Reshaping a nanobody against a deazaflavin-dependent oxidoreductase

A glutamate on a strand of the target lay where two loops of a nanobody, CDR1 and CDR3, came together. The target was a nitroreductase family deazaflavin-dependent oxidoreductase from the Terrabacteria group. All structures here were predicted, and all verdicts on binding came from scoring their interfaces, not from measurement.

Target sequence: MGLGSKLRIGWLYTINHSLNRLTGRWARQGSEHFSIVRTVGRKSGKTFETPIIVRPIEGGFVCELTYGPEVNWYRNLVAANGGEIVHNGVTTKIVGLEPMTTAEGIAAFTPFQRRVLRMLKRTHFVKLIAA

Starting nanobody: QVQLVESGGGLVQTGDSLRLSCAASGRSFSRFPLGWFRQAPGKERELVAAISSDGSDTYYADFAKGRFTISRDNAKNMLYLRMSSLKPEDTAVYYCAASLITDTIDEEENYLYWGQGTQVTVSS

Computed backbone of the complex, before any changes:
Amino acid sequence: MGLGSKLRIGWLYTINHSLNRLTGRWARQGSEHFSIVRTVGRKSGKTFETPIIVRPIEGGFVCELTYGPEVNWYRNLVAANGGEIVHNGVTTKIVGLEPMTTAEGIAAFTPFQRRVLRMLKRTHFVKLIAA
Amino acid sequence: QVQLVESGGGLVQTGDSLRLSCAASGRSFSRFPLGWFRQAPGKERELVAAISSDGSDTYYADFAKGRFTISRDNAKNMLYLRMSSLKPEDTAVYYCAASLITDTIDEEENYLYWGQGTQVTVSS
Repeated sequence: MGLGSKLRIGWLYTINHSLNRLTGRWARQGSEHFSIVRTVGRKSGKTFETPIIVRPIEGGFVCELTYGPEVNWYRNLVAANGGEIVHNGVTTKIVGLEPMTTAEGIAAFTPFQRRVLRMLKRTHFVKLIAA
Repeated sequence: QVQLVESGGGLVQTGDSLRLSCAASGRSFSRFPLGWFRQAPGKERELVAAISSDGSDTYYADFAKGRFTISRDNAKNMLYLRMSSLKPEDTAVYYCAASLITDTIDEEENYLYWGQGTQVTVSS
């Protein structure tokens, strides 16, 4: 799990034909639960909106870092100590981040999503702390 | 959100021991994996040692094994590095850092909160 190991192009894209039925269900669930993270660019000062998959939990949201810790929205969120999540049409202010174990993170997802996350061995989960 | 301040650096002789401390402030200190990094003049920063959020797992770079011990005290929000049998090549600025990722404590790219550093100089 060295440098760059988390720059996987969306695991939604890398899913092969032998898993097509399971991945099709995942994609449909993902599109129904896509959220927008709004961040302020750490260099530009401009607002960016990025689609992400989050799961609501007590005190905020869980996010899995599919593309690893180098993605702009994540780095912007860390640098600003927050941002906004638009989930199901509701905007929530994020005031911080904290780590989650794989067990804690996976538990926030649906049974189908948990199976896919385990099969793909996803381990990078972060809590987005709501105001 | 997490702020880190190193202390305990200084000038020591070859063979000496030294304990670095890192005081942390901010919420949920005990949830963050922590690490010590160092950067010698003209060299790239490198991981020295890392410790999981609850202290159950540790990582040491090869040069640190047997000589350095990382530990943490979550009640006091402190991270420590005890360095023994110090050598001139251990001369560097030492940094305390915190990661947002719990499963892989030995990957530098996961460390996003950093202290200002403390100088350690080991004379021959």

Numbering ran sequentially along each chain, not by an antibody scheme, making that glutamate the target's E98. Each candidate was made from, and compared with, the best design so far, called the reference.

The first candidate carried N110→Y in CDR3, where the asparagine only grazed the target's P69 and H124. It was inferior by the score. No reliable pose emerged, so the contacts offered no explanation.

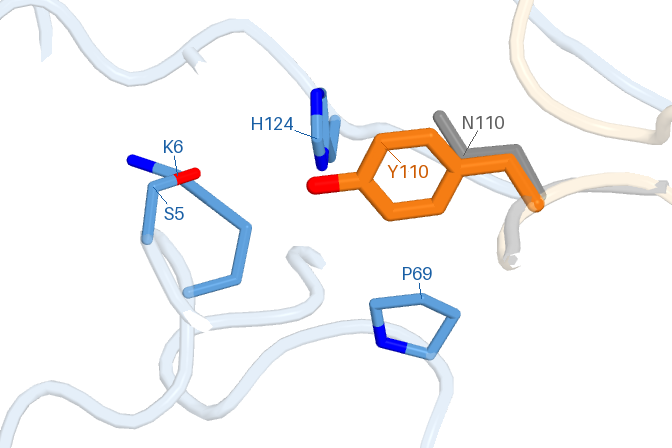
N110→Y laid onto the reference pose, with the old side chain gray, the new one orange, and target residues S5, K6, P69 and H124 blue. Throughout, dashed lines are the polar contacts of just the one model drawn; the text goes by what most predictions agree on, which may be fewer bonds.

The swap Y113→S replaced a CDR3 tyrosine that rested against the target's V78. The score rated this candidate inferior, and its placement was uncertain. Serine was probably too small and polar to cover the valine as the ring had.

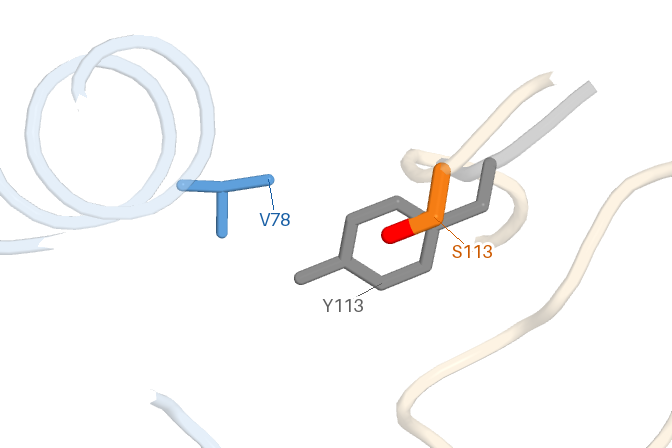
Y113→S beside the target's V78.

Next came L100→A, at a CDR3 leucine nestled against the target's Y74, L97 and E98. The result was inferior by the score, with no dependable pose. Trimming leucine to a methyl group likely left a gap in a largely hydrophobic patch.

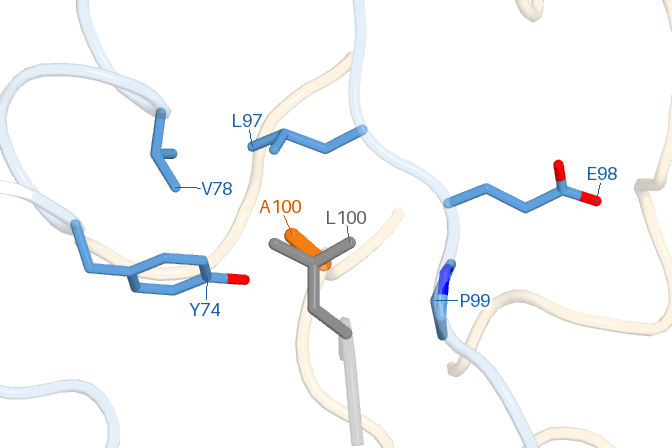
L100→A among target residues Y74, V78, L97, E98 and P99.

The neighbouring isoleucine, which leaned on the target's H124, was changed by I101→Y. This candidate proved far superior by the score and became the reference. The tyrosine kept the H124 contact while also touching and hydrogen bonding to the target's T123. The binder's L100 gained contact with the target's P99 and a backbone hydrogen bond to H124, although the binder's D103 lost its bond to the target's T102. A longer side chain with a polar tip apparently suited this threonine and histidine loop.

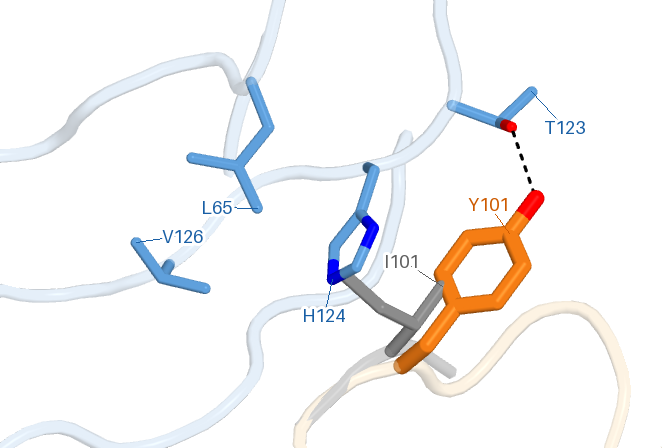
I101→Y with target residues L65, T123, H124 and V126.

With Y101 in place, N110→Y was tried again, the asparagine still just brushing the target's P69 and H124. By the score, it was inferior. The new ring lay against both residues, while at the target's E98 a salt bridge from the binder's R27 appeared and the hydrogen bond from its S28 vanished. These changes did not clearly explain the decline, a reminder that added contact need not improve a design.

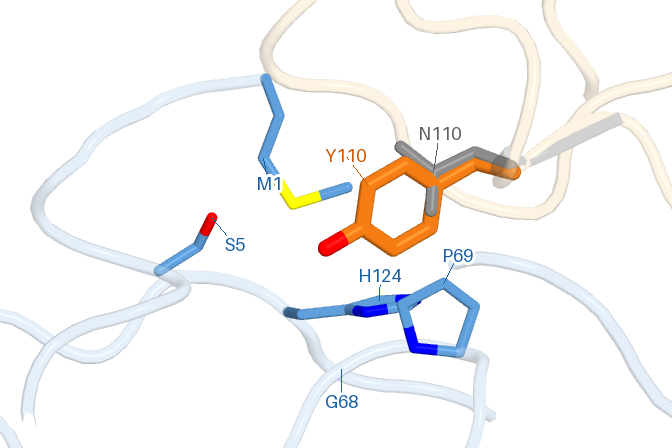
N110→Y near target residues M1, S5, G68, P69 and H124.

Another candidate combined R31→Y/Y101→N. In CDR1, R31 had lain along the target's E98 and P99, formed salt bridges with E98 and E104, and hydrogen bonded to the P99 backbone. The binder's Y101 had held the target's T123 and H124. The pair was far inferior by the score and could not be placed with confidence. Losing either the charge pairing or the ring at position 101 could have been responsible.

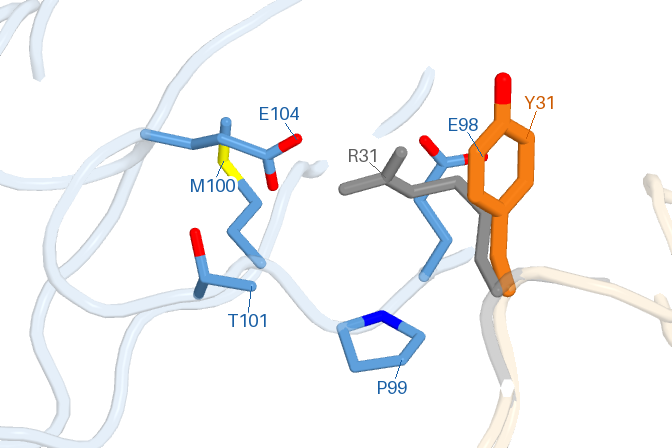
R31→Y laid onto the reference pose, near target residues E98, P99 and E104.

The swap D106→Y altered a CDR3 aspartate that had no lasting contact with the target. The score judged it far inferior, and no trustworthy pose was found. Direct contacts could not account for this, though the aspartate may have helped shape the loop.

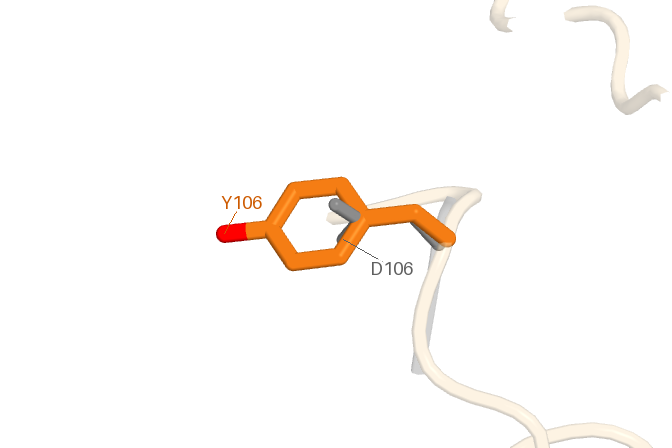
D106→Y, with no target residue close enough to be drawn.

In L100→F, a ring replaced the leucine that touched the target's Y74, L97, E98 and P99 and bonded through its backbone to H124. This candidate came out far inferior by the score. Phenylalanine retained only the L97 contact and the backbone bond, while the binder's Q1 gained a hydrogen bond to the target's L97 backbone. Since alanine had also lost ground, the patch seemed to need leucine's size and shape as well as its hydrophobicity.

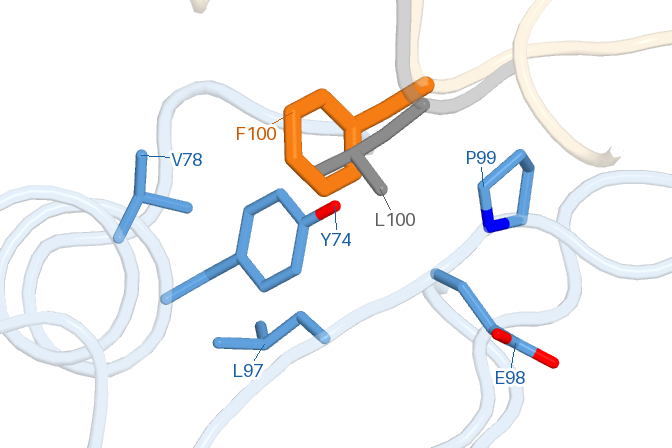
L100→F among target residues Y74, V78, L97, E98 and P99.

The pair L100→G/L112→F changed that same leucine and another in CDR3, which sat against Y74, R75 and V78 on a target helix. It was far inferior by the score and yielded no convincing pose. Glycine presumably emptied the patch and loosened the loop, but the effect of the phenylalanine could not be separated out.

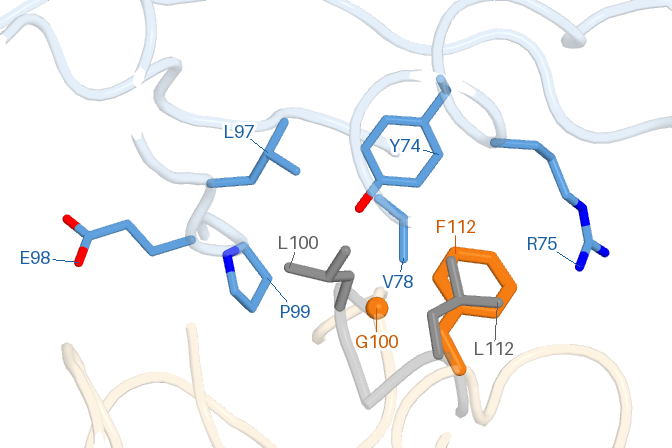
L100→G/L112→F with target residues Y74, R75, V78, L97, E98 and P99.

The swap E109→R reversed a CDR3 charge that lay just within reach of the target's P69 and E70. The score ranked it superior, and it joined Y101 in the reference. The arginine settled against P69, while the binder's framework residue Q1 gained contact with the target's G96 and a hydrogen bond to the L97 backbone. Removing a negative charge near the target's E70 may have eased repulsion, although no salt bridge appeared.

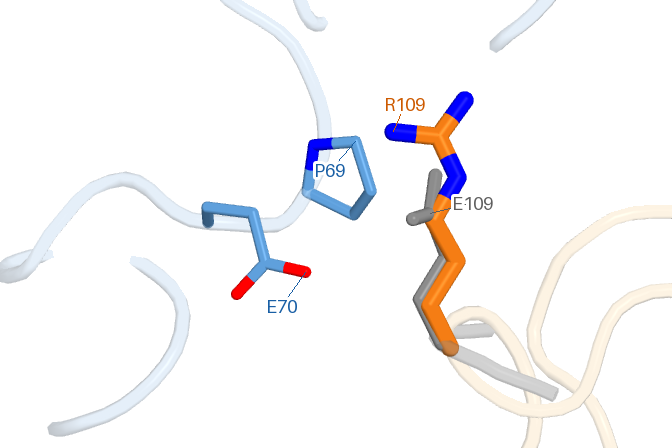
E109→R beside the target's P69 and E70.

Then came D103→E/N110→Y. The CDR3 aspartate had rested on the target's T123, and the asparagine had skimmed its P69 and H124. Superior by the score, this candidate became the reference with both swaps kept. The binder's E103 stayed against T123 and hydrogen bonded to the side chain and backbone of the target's T102, while the binder's Y110 covered P69 and H124. Glutamate's extra reach plausibly helped, given that N110→Y alone had been inferior. Those earlier candidates lacked R109, however, so neither swap could take sole credit.

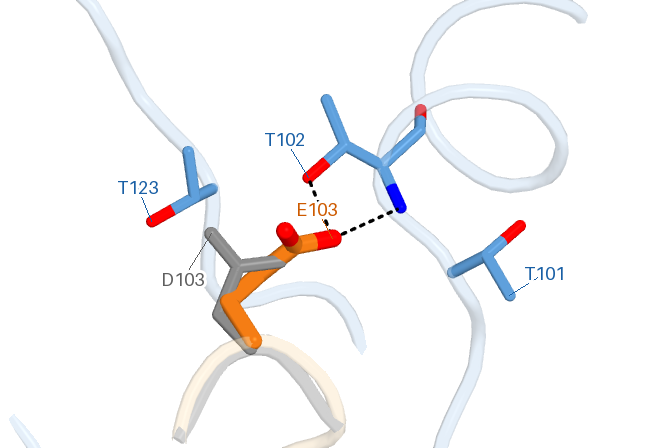
D103→E with target residues T101, T102 and T123.

In CDR1, R31→G/P33→A removed the arginine paired with the target's E98 and E104, along with a proline that scarcely reached its P99. The candidate was far inferior by the score, and its pose was unresolved. Lost salt bridges were a likely cause, though both swaps could also have made the loop more flexible.

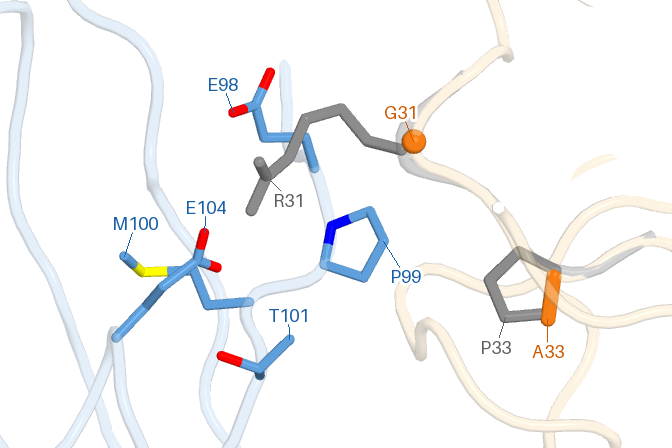
R31→G/P33→A laid onto the reference pose, near target residues E98, P99 and E104.

The combination Y101→I/L112→D restored isoleucine where tyrosine engaged the target's T123 and H124, and put an acid where leucine touched its Y74 and V78. By the score, this was far inferior. Isoleucine reached only H124. The aspartate kept the helix contacts, adding a hydrogen bond to the target's Y74 and a salt bridge with R75. Elsewhere, the binder's Q1 let go of the target's G96 and L97, and the binder's F32 left E98. Undoing the earlier tyrosine gain probably hurt, and a charge beside the hydrophobic valine may have added to the cost.

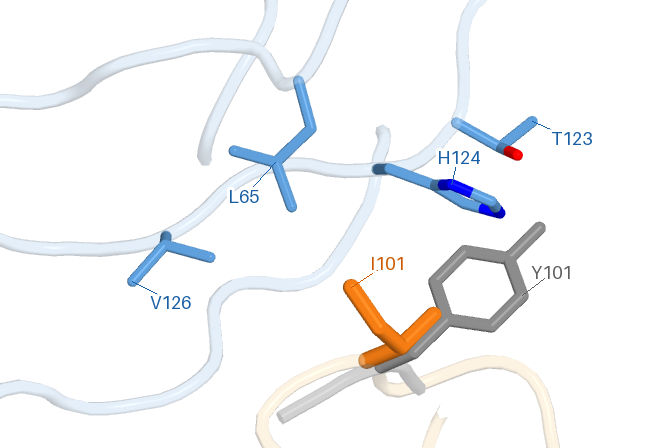
Y101→I with target residues L65, T123, H124 and V126.

With F32→Y/E103→D, a hydroxyl was added to the CDR1 ring lying on the target's E98 and P99, and the acid bonded to the target's T102 was shortened. The score placed this candidate as far inferior. The tyrosine kept the ring's contacts and hydrogen bonded to the target's L97 backbone, but the aspartate touched only T123. The binder's Q1 lost the target's G96 and L97, and the binder's L100 lost Y74. The shorter acid seemingly fell short of its partner, and the hydroxyl may have displaced its neighbours, but neither effect was isolated.

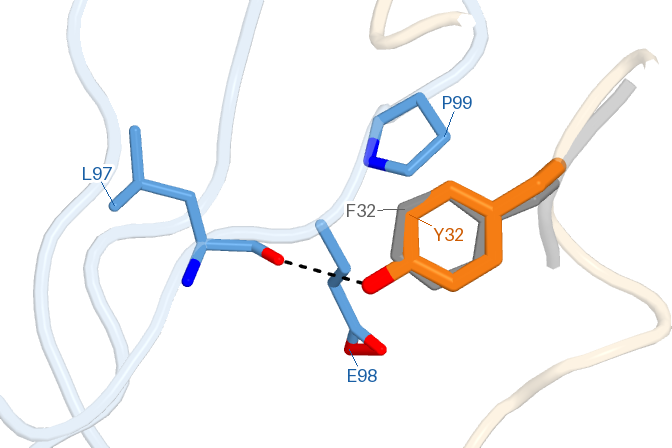
F32→Y beside target residues L97, E98 and P99.

The swap Y110→A cut back the ring covering the target's P69 and H124. It proved far inferior by the score. Alanine hardly reached P69, the binder's L100 lost its backbone bond to H124, and the binder's Y101 parted from the target's T123. New contacts arose from the binder's Y101, T102 and R109 to the target's P69, M100 and E70, respectively. In this reference the tyrosine appeared to brace CDR3, even though adding it alone had hurt earlier designs.

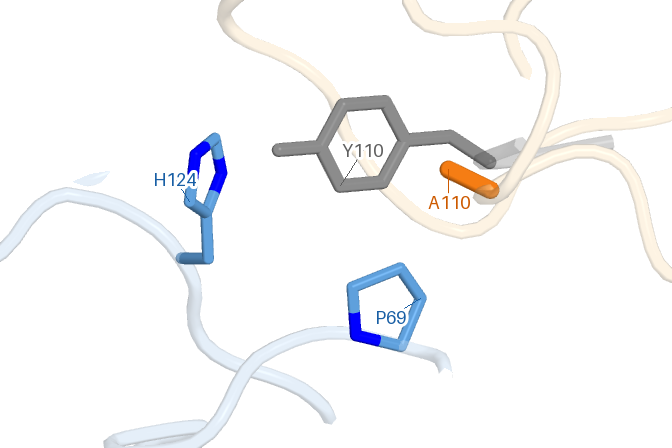
Y110→A beside the target's P69 and H124.

The best design overall carried I101→Y/D103→E/E109→R/N110→Y. It was far superior to the start by the score, and its interface was predicted with confidence.

Final nanobody: QVQLVESGGGLVQTGDSLRLSCAASGRSFSRFPLGWFRQAPGKERELVAAISSDGSDTYYADFAKGRFTISRDNAKNMLYLRMSSLKPEDTAVYYCAASLYTETIDEERYYLYWGQGTQVTVSS

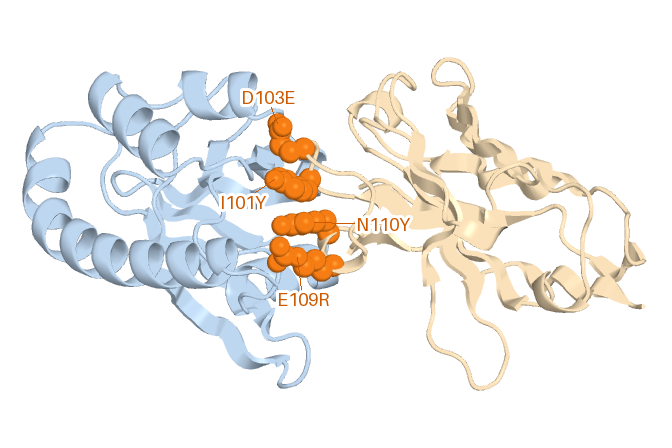
The whole final complex, with the target pale blue, the binder pale orange, and the side chains that differ from the start as orange spheres.

Against this target, the predictions favored a binder with leucine at position 100, fitted to the target's Y74 and L97 to P99, and tyrosine at 101, reaching the target's T123 and H124. They preferred arginine to glutamate at 109, near the target's P69 and E70. Alongside it, they favored glutamate at 103, bonded to the target's T102, together with tyrosine at 110, whose value appeared to depend on its neighbours.

The favored design also kept the binder's positive R31 facing the target's E98 and E104, F32 over the target's P99, and the hydrophobic surfaces of L112 and Y113 against the target's V78, although positions 31, 32 and 112 were only changed in paired swaps. The predictions argued against shrinking or enlarging the binder's L100, stripping the rings from its positions 101, 110 or 113, and putting tyrosine in place of its D106, which lacked any steady target contact.